# Mutations at the interface of a minibinder and a DUF458 protein

The starting design is an 83-residue minibinder that lays its β-strands across helices of the target, a DUF458 domain-containing protein from Eubacteriales. Every structure here, and every gain, loss or tie, is computed rather than measured.

Target sequence: MVVMTNNNWISPTYGHLILEEIPQYIREYYNKMKQYDTNIRITIGTDSQNFNYTKEVNVIAVICEGHGGIFFYKINNRDRILDIRTKLQMETGDSLEIADKLIHLLEAEEYEEVFLNTTFSIHIDAGYSEKGKTKDLIPELVGWVKGSISNCEVYVKPDSYVASGIADKISK

Starting design: MKYTLEEVAEEFLKNLDYYRKKLEYIAKNTSQNFITFEFGNVSTFLKLTSTGTIYAAFSLEDGEAIFLKISPENKVEKFTYKR

Folding the sequences together gives this model.
């Protein structure tokens, strides 16, 4: 069993699952949506918010542009992280870990069609307009993702939305 | 003190067992799976995954960085970022 600090994923559509169960639902969605002439993206993103602890949300979203999507999320409660550079590094590192694991699962023969015909992307929940200490960090994080995962698209604000969007949706 | 990214990455690799044990201790006893520290002018971020992979980032203020991905078997992949 692969040990994760938290492997309790939730989908509004499919209920409670572990990461290893997600690929079958990605395939189901892909098979339904491949009839449209649009790209299907598998997008990973991470958002965090500070209270007297740091609430982290990891998201896997599968989006067929113009036709909606499905998503899966996981909540991790962490000791407080006050430094913004550290928070962004933590968020990006977790997205890389999840993407690497999901890609490995999708490399199985039963998921070959999905793997070959979808696009992976990572959303970094920050943008180039970030001020102060983080202005040079965002390009560094983009480089980290691009160097770590072959053929992975990387988006920053305002084009990155998956993590913050889902975090907002579930906070009410 | 000023160090090159290569010097810091090499020193980290010489002491990889120490850093892996430190990361494992943090992951077991806290809600975190990473550590950060500054080694002179170099900022360091080390993350341990649940599969035992270590991601390491060594960064200068100007955005130049060295990234390492270290498997559970201690196989090292390295790449350099410069704008």
């Amino acid at each position: 069993m692969v040990v994760m600090t938290n492997n309790n994923w939730i989908s509004p559509t499919y209920g409670h699952l572990i990461l290893e169960e997600i690929p079958q639902y990605i395939r189901e969605y892909y098979n339904k949506m491949k009839q449209y002439d649009t790209n299907i993206r598998i997008t990973i993103g991470t958002d965090s918010q500070n209270f007297n602890y740091t609430k982290e949300v990891n998201v896997i979203a599968v989006i067929c542009e113009g036709h909606g999507g499905i998503f899966f999320y996981k909540i991790n409660n962490r000791d407080r992280i006050l430094d913004i550079r550290t928070k962004l590094q933590m968020e990006t590192g977790d997205s890389l870990e999840i993407a690497d694991k999901l890609i490995h699962l999708l490399e199985a023969e039963e998921y070959e069609e999905v793997f070959l015909n979808t696009t992976f992307s990572i959303h970094i929940d920050a943008g180039y307009s970030e001020k102060g200490k983080t202005k040079d960090l965002i390009p560094e994080l983009v480089g980290w993702v691009k160097g770590s995962i072959s053929n992975c698209e990387v988006y920053v604000k305002p084009d990155s939305y998956v993590a913050s969007g889902i975090a907002d949706k579930i906070s009410k | 003190m000023k160090y090159t990214l290569e010097e810091v990455a090499e020193e980290f690799l010489k002491n990889l067992d120490y850093y892996r044990k430190k990361l494992e201790y943090i992951a077991k006893n806290t809600s975190q799976n990473f550590i950060t520290f500054e080694f002179g002018n170099v900022s360091t971020f080390l993350k341990l995954t649940s599969t035992g992979t270590i991601y390491a980032a060594f960064s200068l203020e100007d955005g130049e960085a060295i990234f390492l991905k270290i498997s559970p078997e201690n196989k090292v992949e390295k790449f350099t970022y410069k704008r």

Binder Phe45, Tyr55, Phe67 and Phe79 surround target Trp144, while binder Phe34 rests on target Ile81, Thr86 and Met90. Binder Lys47 forms salt bridges with target Asp94 and Glu97, and the binder's Ser31–Asn33 loop hydrogen-bonds to target Arg78 and Asp79.

## 1. Positions 45 and 55

With leucine in place of Phe45 and tryptophan in place of Tyr55, the design is far less likely to bind, by the model. Both original rings touch target Trp144, so resizing them may spoil the fit, but no reliable complex emerges to confirm this.

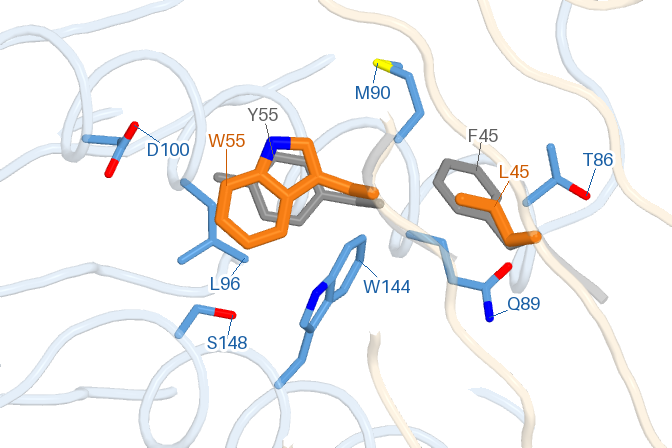
Leucine 45 and tryptophan 55 near target Met90 and Trp144, with old side chains gray, new ones orange and target residues blue. Throughout, dashed lines are the polar contacts of just the one model drawn; some don't hold up in repeat predictions, and the text doesn't count them.

## 2. Positions 31 and 45

Tyrosine in place of Ser31 and asparagine in place of Phe45 make predicted binding far less likely. The binder's placement is uncertain. Tyrosine may not reproduce serine's hydrogen bonds to target Asp79, and polar asparagine probably covers target Met90 and Trp144 poorly.

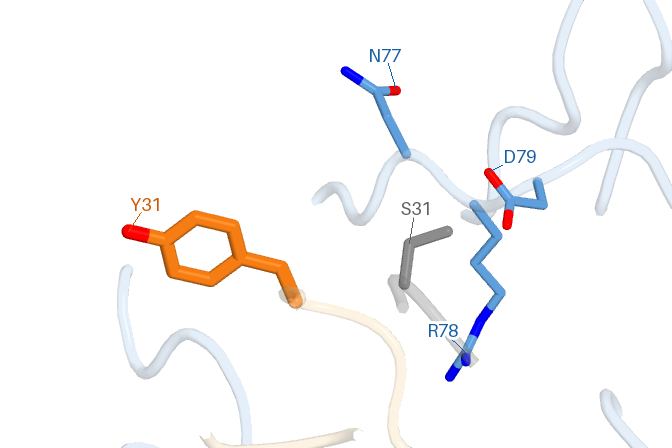
Tyrosine in place of Ser31, near target Asn77, Arg78 and Asp79.

## 3. Positions 33 and 45

This design has histidine in place of Asn33 and threonine in place of Phe45, and the model finds it much less likely to bind. No dependable pose results. The hydrogen bond from Asn33 to target Arg78 is at risk, and threonine may be too short to span target Met90 and Trp144.

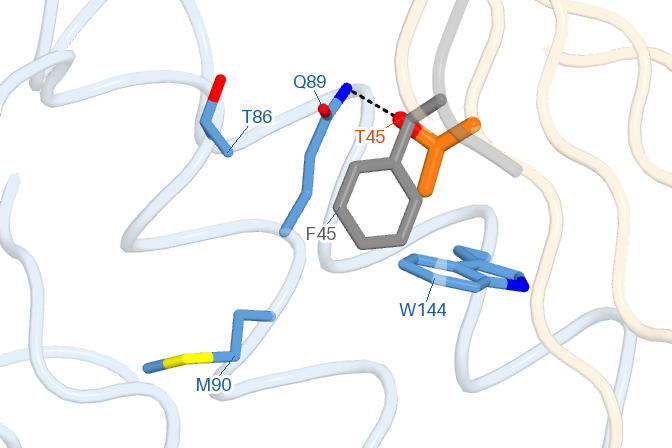
Threonine in place of Phe45, near target Gln89, Met90 and Trp144.

## 4. Positions 28 and 47

Glutamate in place of Lys28 and arginine in place of Lys47 sharply lower the modelled likelihood of binding. Glutamate only grazes target Val2. Arginine keeps lysine's salt bridges but approaches the similarly charged target Arg78, and binder Phe45 leaves target Met90. Either change might contribute.

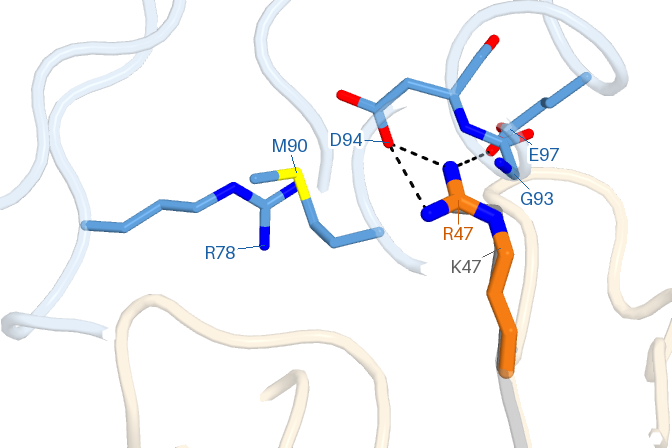
Arginine in place of Lys47, near target Arg78, Asp94 and Glu97.

## 5. Positions 47 and 79

With leucine in place of Lys47 and aspartate in place of Phe79, binding is computed to be far less likely. The model cannot place this binder reliably. Leucine has no charge to pair with target Asp94 and Glu97, and aspartate puts an acid where a ring met target Trp144.

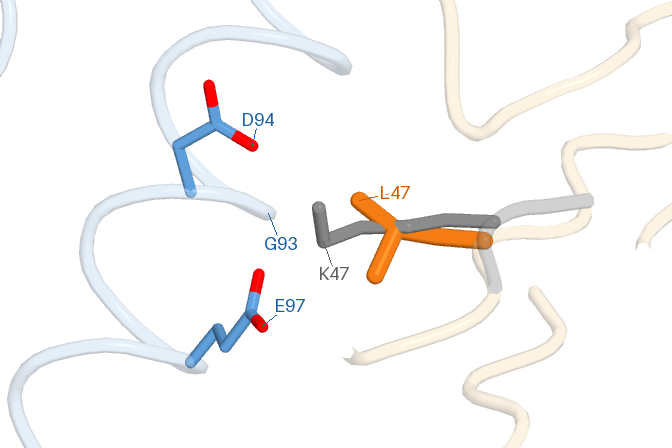
Leucine in place of Lys47, near target Gly93, Asp94 and Glu97.

## 6. Positions 47 and 67

Aspartate in place of Lys47 and threonine in place of Phe67 leave the design much less likely to bind, by the model. The pose is unresolved, but target Asp94 and Glu97 would plausibly repel aspartate, and threonine offers target Trp144 less surface than phenylalanine.

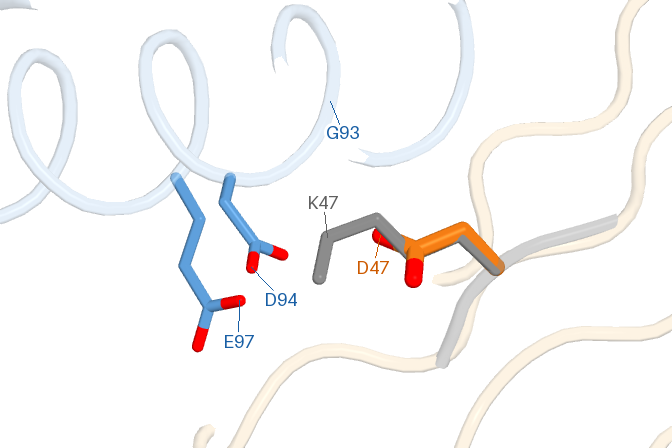
Aspartate in place of Lys47, overlaid on the earlier pose near target Asp94 and Glu97.

## 7. Positions 45 and 47

Leucine in place of Phe45, now with tyrosine in place of Lys47, makes predicted binding far less likely. Leucine retains target Gln89 and Trp144 but misses Met90. Tyrosine hydrogen-bonds to target Asp94 and Glu97, possibly a poor substitute for salt bridges. Binder Phe79 also loses target Trp144 and Ser148.

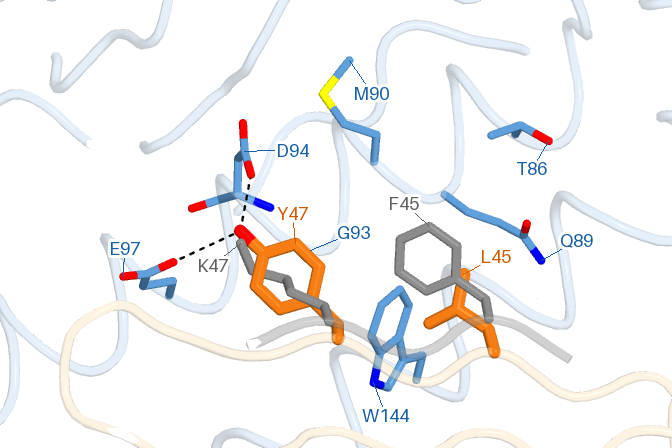
Tyrosine 47 and leucine 45 near target Met90, Asp94, Glu97 and Trp144.

## 8. Positions 65 and 79

Given lysine in place of Ala65 and aspartate in place of Phe79, the model rates binding far less likely. Alanine sits against target Glu140, where lysine could in principle pair, but it may lack room. Without a trustworthy pose, neither crowding nor the new acid can be singled out.

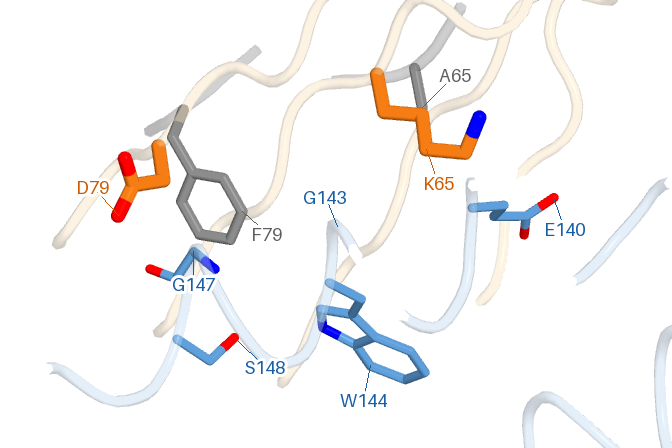
Aspartate 79 and lysine 65 near target Glu140, Trp144 and Gly147.

## 9. Positions 38 and 79

Serine in place of Glu38 and lysine in place of Phe79 give a design less likely to bind, by the model. Neither residue at 38 makes steady contact. Lysine touches target Gly147 and hydrogen-bonds to the Ser148 backbone but misses Trp144. Binder Tyr55 also leaves that tryptophan for target Glu97 and Asp100, and binder Ser50 loses its backbone hydrogen bond to target Glu97.

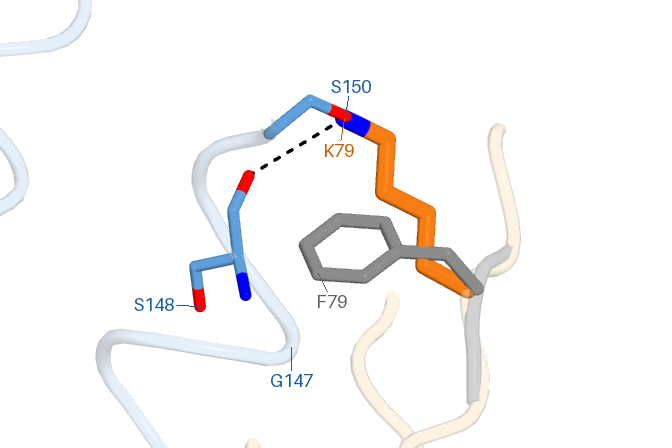
Lysine in place of Phe79 near target Gly147 and Ser148, with the old binder overlaid on the new pose.

## 10. Positions 31 and 32

With aspartate in place of both Ser31 and Gln32, the predicted chance of binding falls steeply. The new Asp32 forms a salt bridge with target Arg78 but lies near the acidic target Asp79. Both positions lose their hydrogen bonds to that acid, which probably outweighs the new pairing.

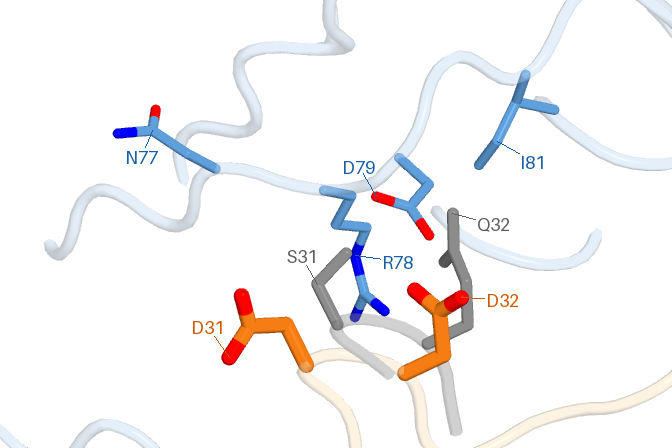
Aspartates at binder positions 31 and 32, near target Arg78, Asp79 and Ile81.

## 11. Positions 61 and 67

Glutamine in place of Glu61 and isoleucine in place of Phe67 make binding less likely, by the model. Position 61 stays peripheral. Isoleucine keeps target Trp144 but exchanges Glu140 for Gly147. Binder Ser50 loses hydrogen bonds to target Glu97 and Lys101, and binder Tyr55 leaves target Trp144; new polar contacts with target Arg85 and Glu140 apparently do not compensate.

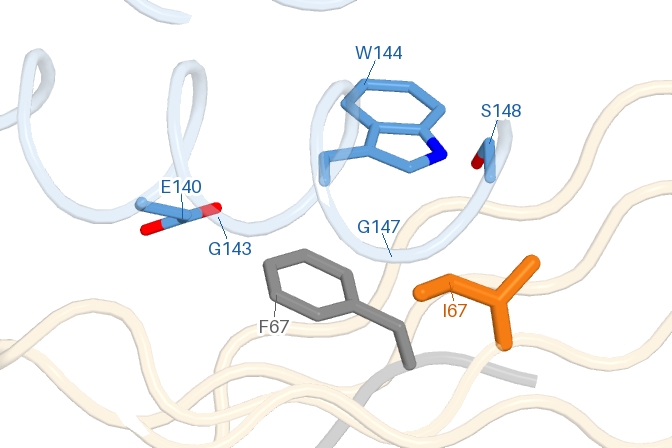
Isoleucine in place of Phe67, near target Glu140, Trp144 and Gly147.

## 12. Positions 43 and 45

With valine in place of Ser43 and tyrosine in place of Phe45, modelled binding is far less likely. Valine settles against target Arg85 and tyrosine keeps phenylalanine's partners, so local contacts do not explain the drop. Elsewhere, binder Gln32 loses its hydrogen bonds and its contact with target Ile81.

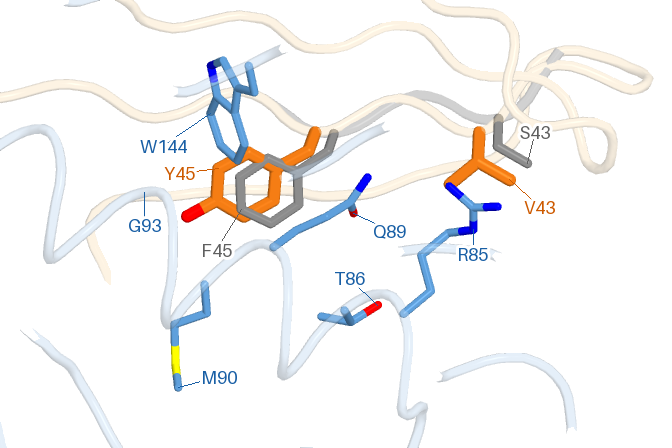
Tyrosine 45 and valine 43 near target Arg85, Met90 and Trp144.

## 13. Positions 32 and 57

Histidine in place of Gln32 and valine in place of Ala57 make the design more likely to bind, by the model, and both mutations are carried forward. Histidine lies against target Arg78, Asp79 and Ile81, keeping the hydrogen bond to the Asp79 backbone. Valine reaches target Trp144, where alanine made no steady contact. Added packing at either site could explain the gain.

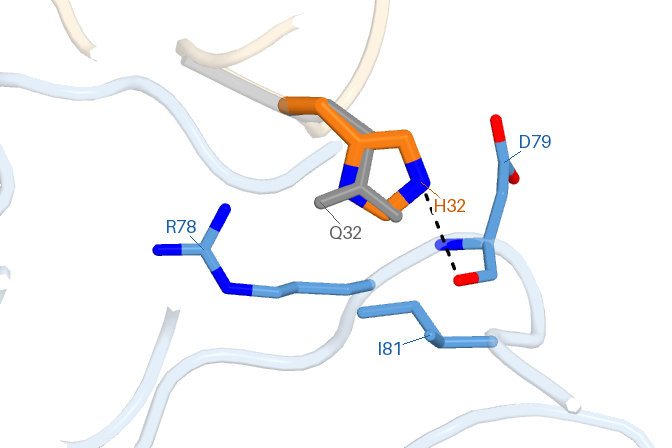
Histidine in place of Gln32, near target Arg78, Asp79 and Ile81.

## 14. Positions 33 and 79

With aspartate in place of Asn33 and serine in place of Phe79, predicted binding is more likely than for the best design so far, and both mutations are kept. Where asparagine only brushed target Arg78, aspartate forms a salt bridge, perhaps outweighing its closeness to target Asp94 and Glu97. Binder His32 also gains a hydrogen bond to that arginine. Serine retains target Gly147 but not Ser148; the ring it replaces had already left target Trp144, so may have been dispensable.

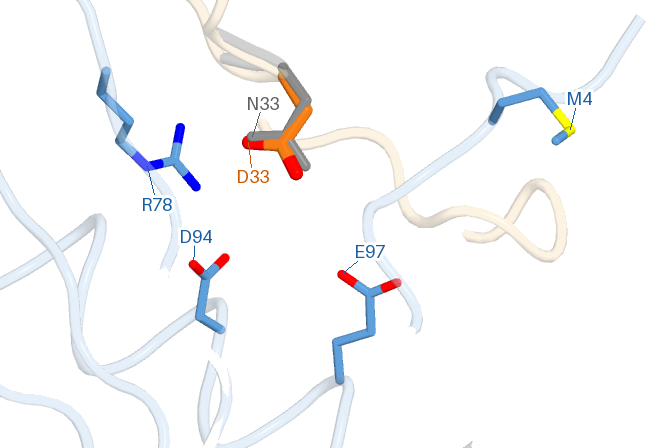
Aspartate in place of Asn33, near target Arg78, Asp94 and Glu97.

## 15. Positions 15 and 31

Aspartate in place of Asn15 and threonine in place of Ser31 leave the modelled likelihood of binding about unchanged, and neither is kept. Position 15 makes no steady contact. Threonine preserves serine's hydroxyl and the hydrogen bonds to target Asp79, which may explain the tolerance.

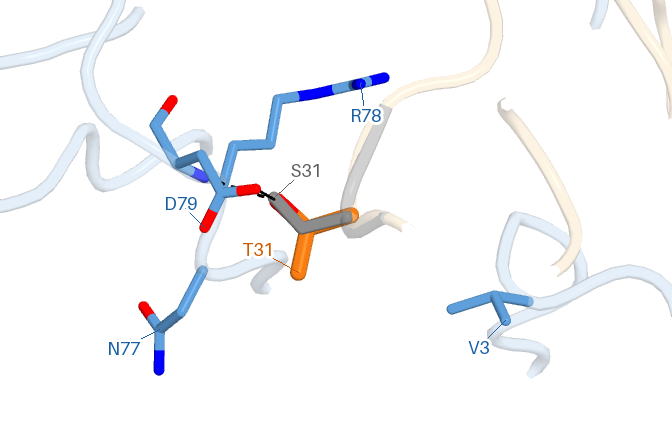
Threonine in place of Ser31, near target Arg78 and Asp79.

## 16. Positions 27 and 30

With lysine in place of Ala27 and serine in place of Thr30, the model finds binding about as likely as for the best design so far, which is retained. Alanine's packing against target Val3 becomes a glancing contact, and position 30 only skims the target either way, suggesting that both are peripheral.

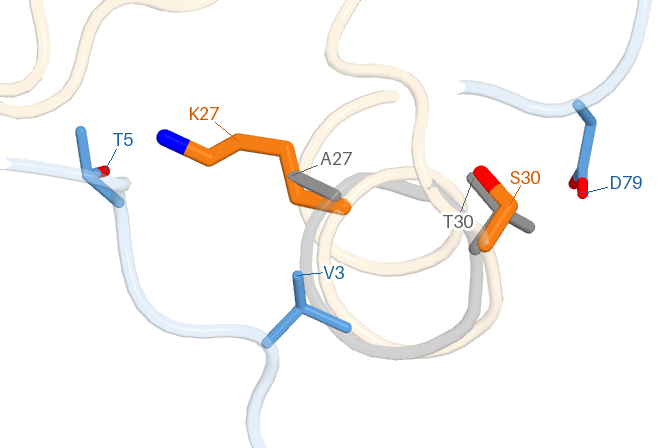
Lysine 27 and serine 30 near target Val3, Thr5 and Asp79.

## The final design and what the target favors

Design 14 is the best overall. It carries His32, Asp33, Val57 and Ser79, has a confidently predicted interface, and is far more likely to bind than the starting design, by the model.

Final design: MKYTLEEVAEEFLKNLDYYRKKLEYIAKNTSHDFITFEFGNVSTFLKLTSTGTIYAVFSLEDGEAIFLKISPENKVEKSTYKR

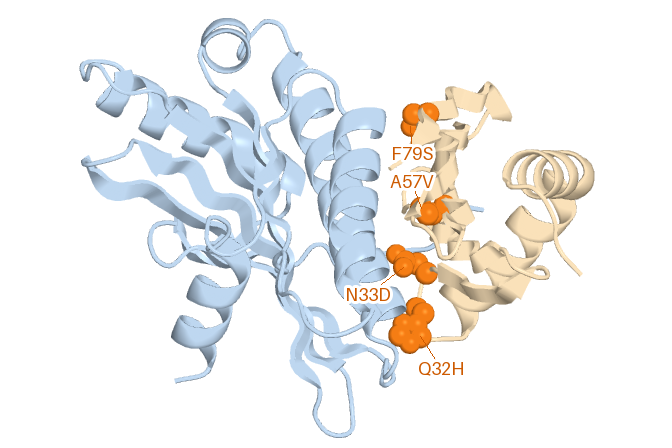
The final complex, with the target pale blue, the binder pale orange and side chains that differ from the start as orange spheres.

The predictions favor a nonpolar binder face, with Phe34 and Phe45 against target Met90, and binder Phe45, Tyr55, Val57 and Phe67 around target Trp144. Beside it, they favor lysine at binder position 47, paired with target Asp94 and Glu97, and hydrogen bonds from binder Ser50 to target Glu97 and Lys101. The loop facing target Arg78 and Asp79 fares best with a small hydroxyl side chain at 31, histidine at 32 and aspartate at 33. Serine suffices at binder position 79 in this setting.

Because mutations come in pairs, each individual preference is an inference. With that limit, the predictions argue against replacing binder Phe45, Lys47 or Phe67, even with similar residues, against a charge at binder position 79, and against acids at both 31 and 32.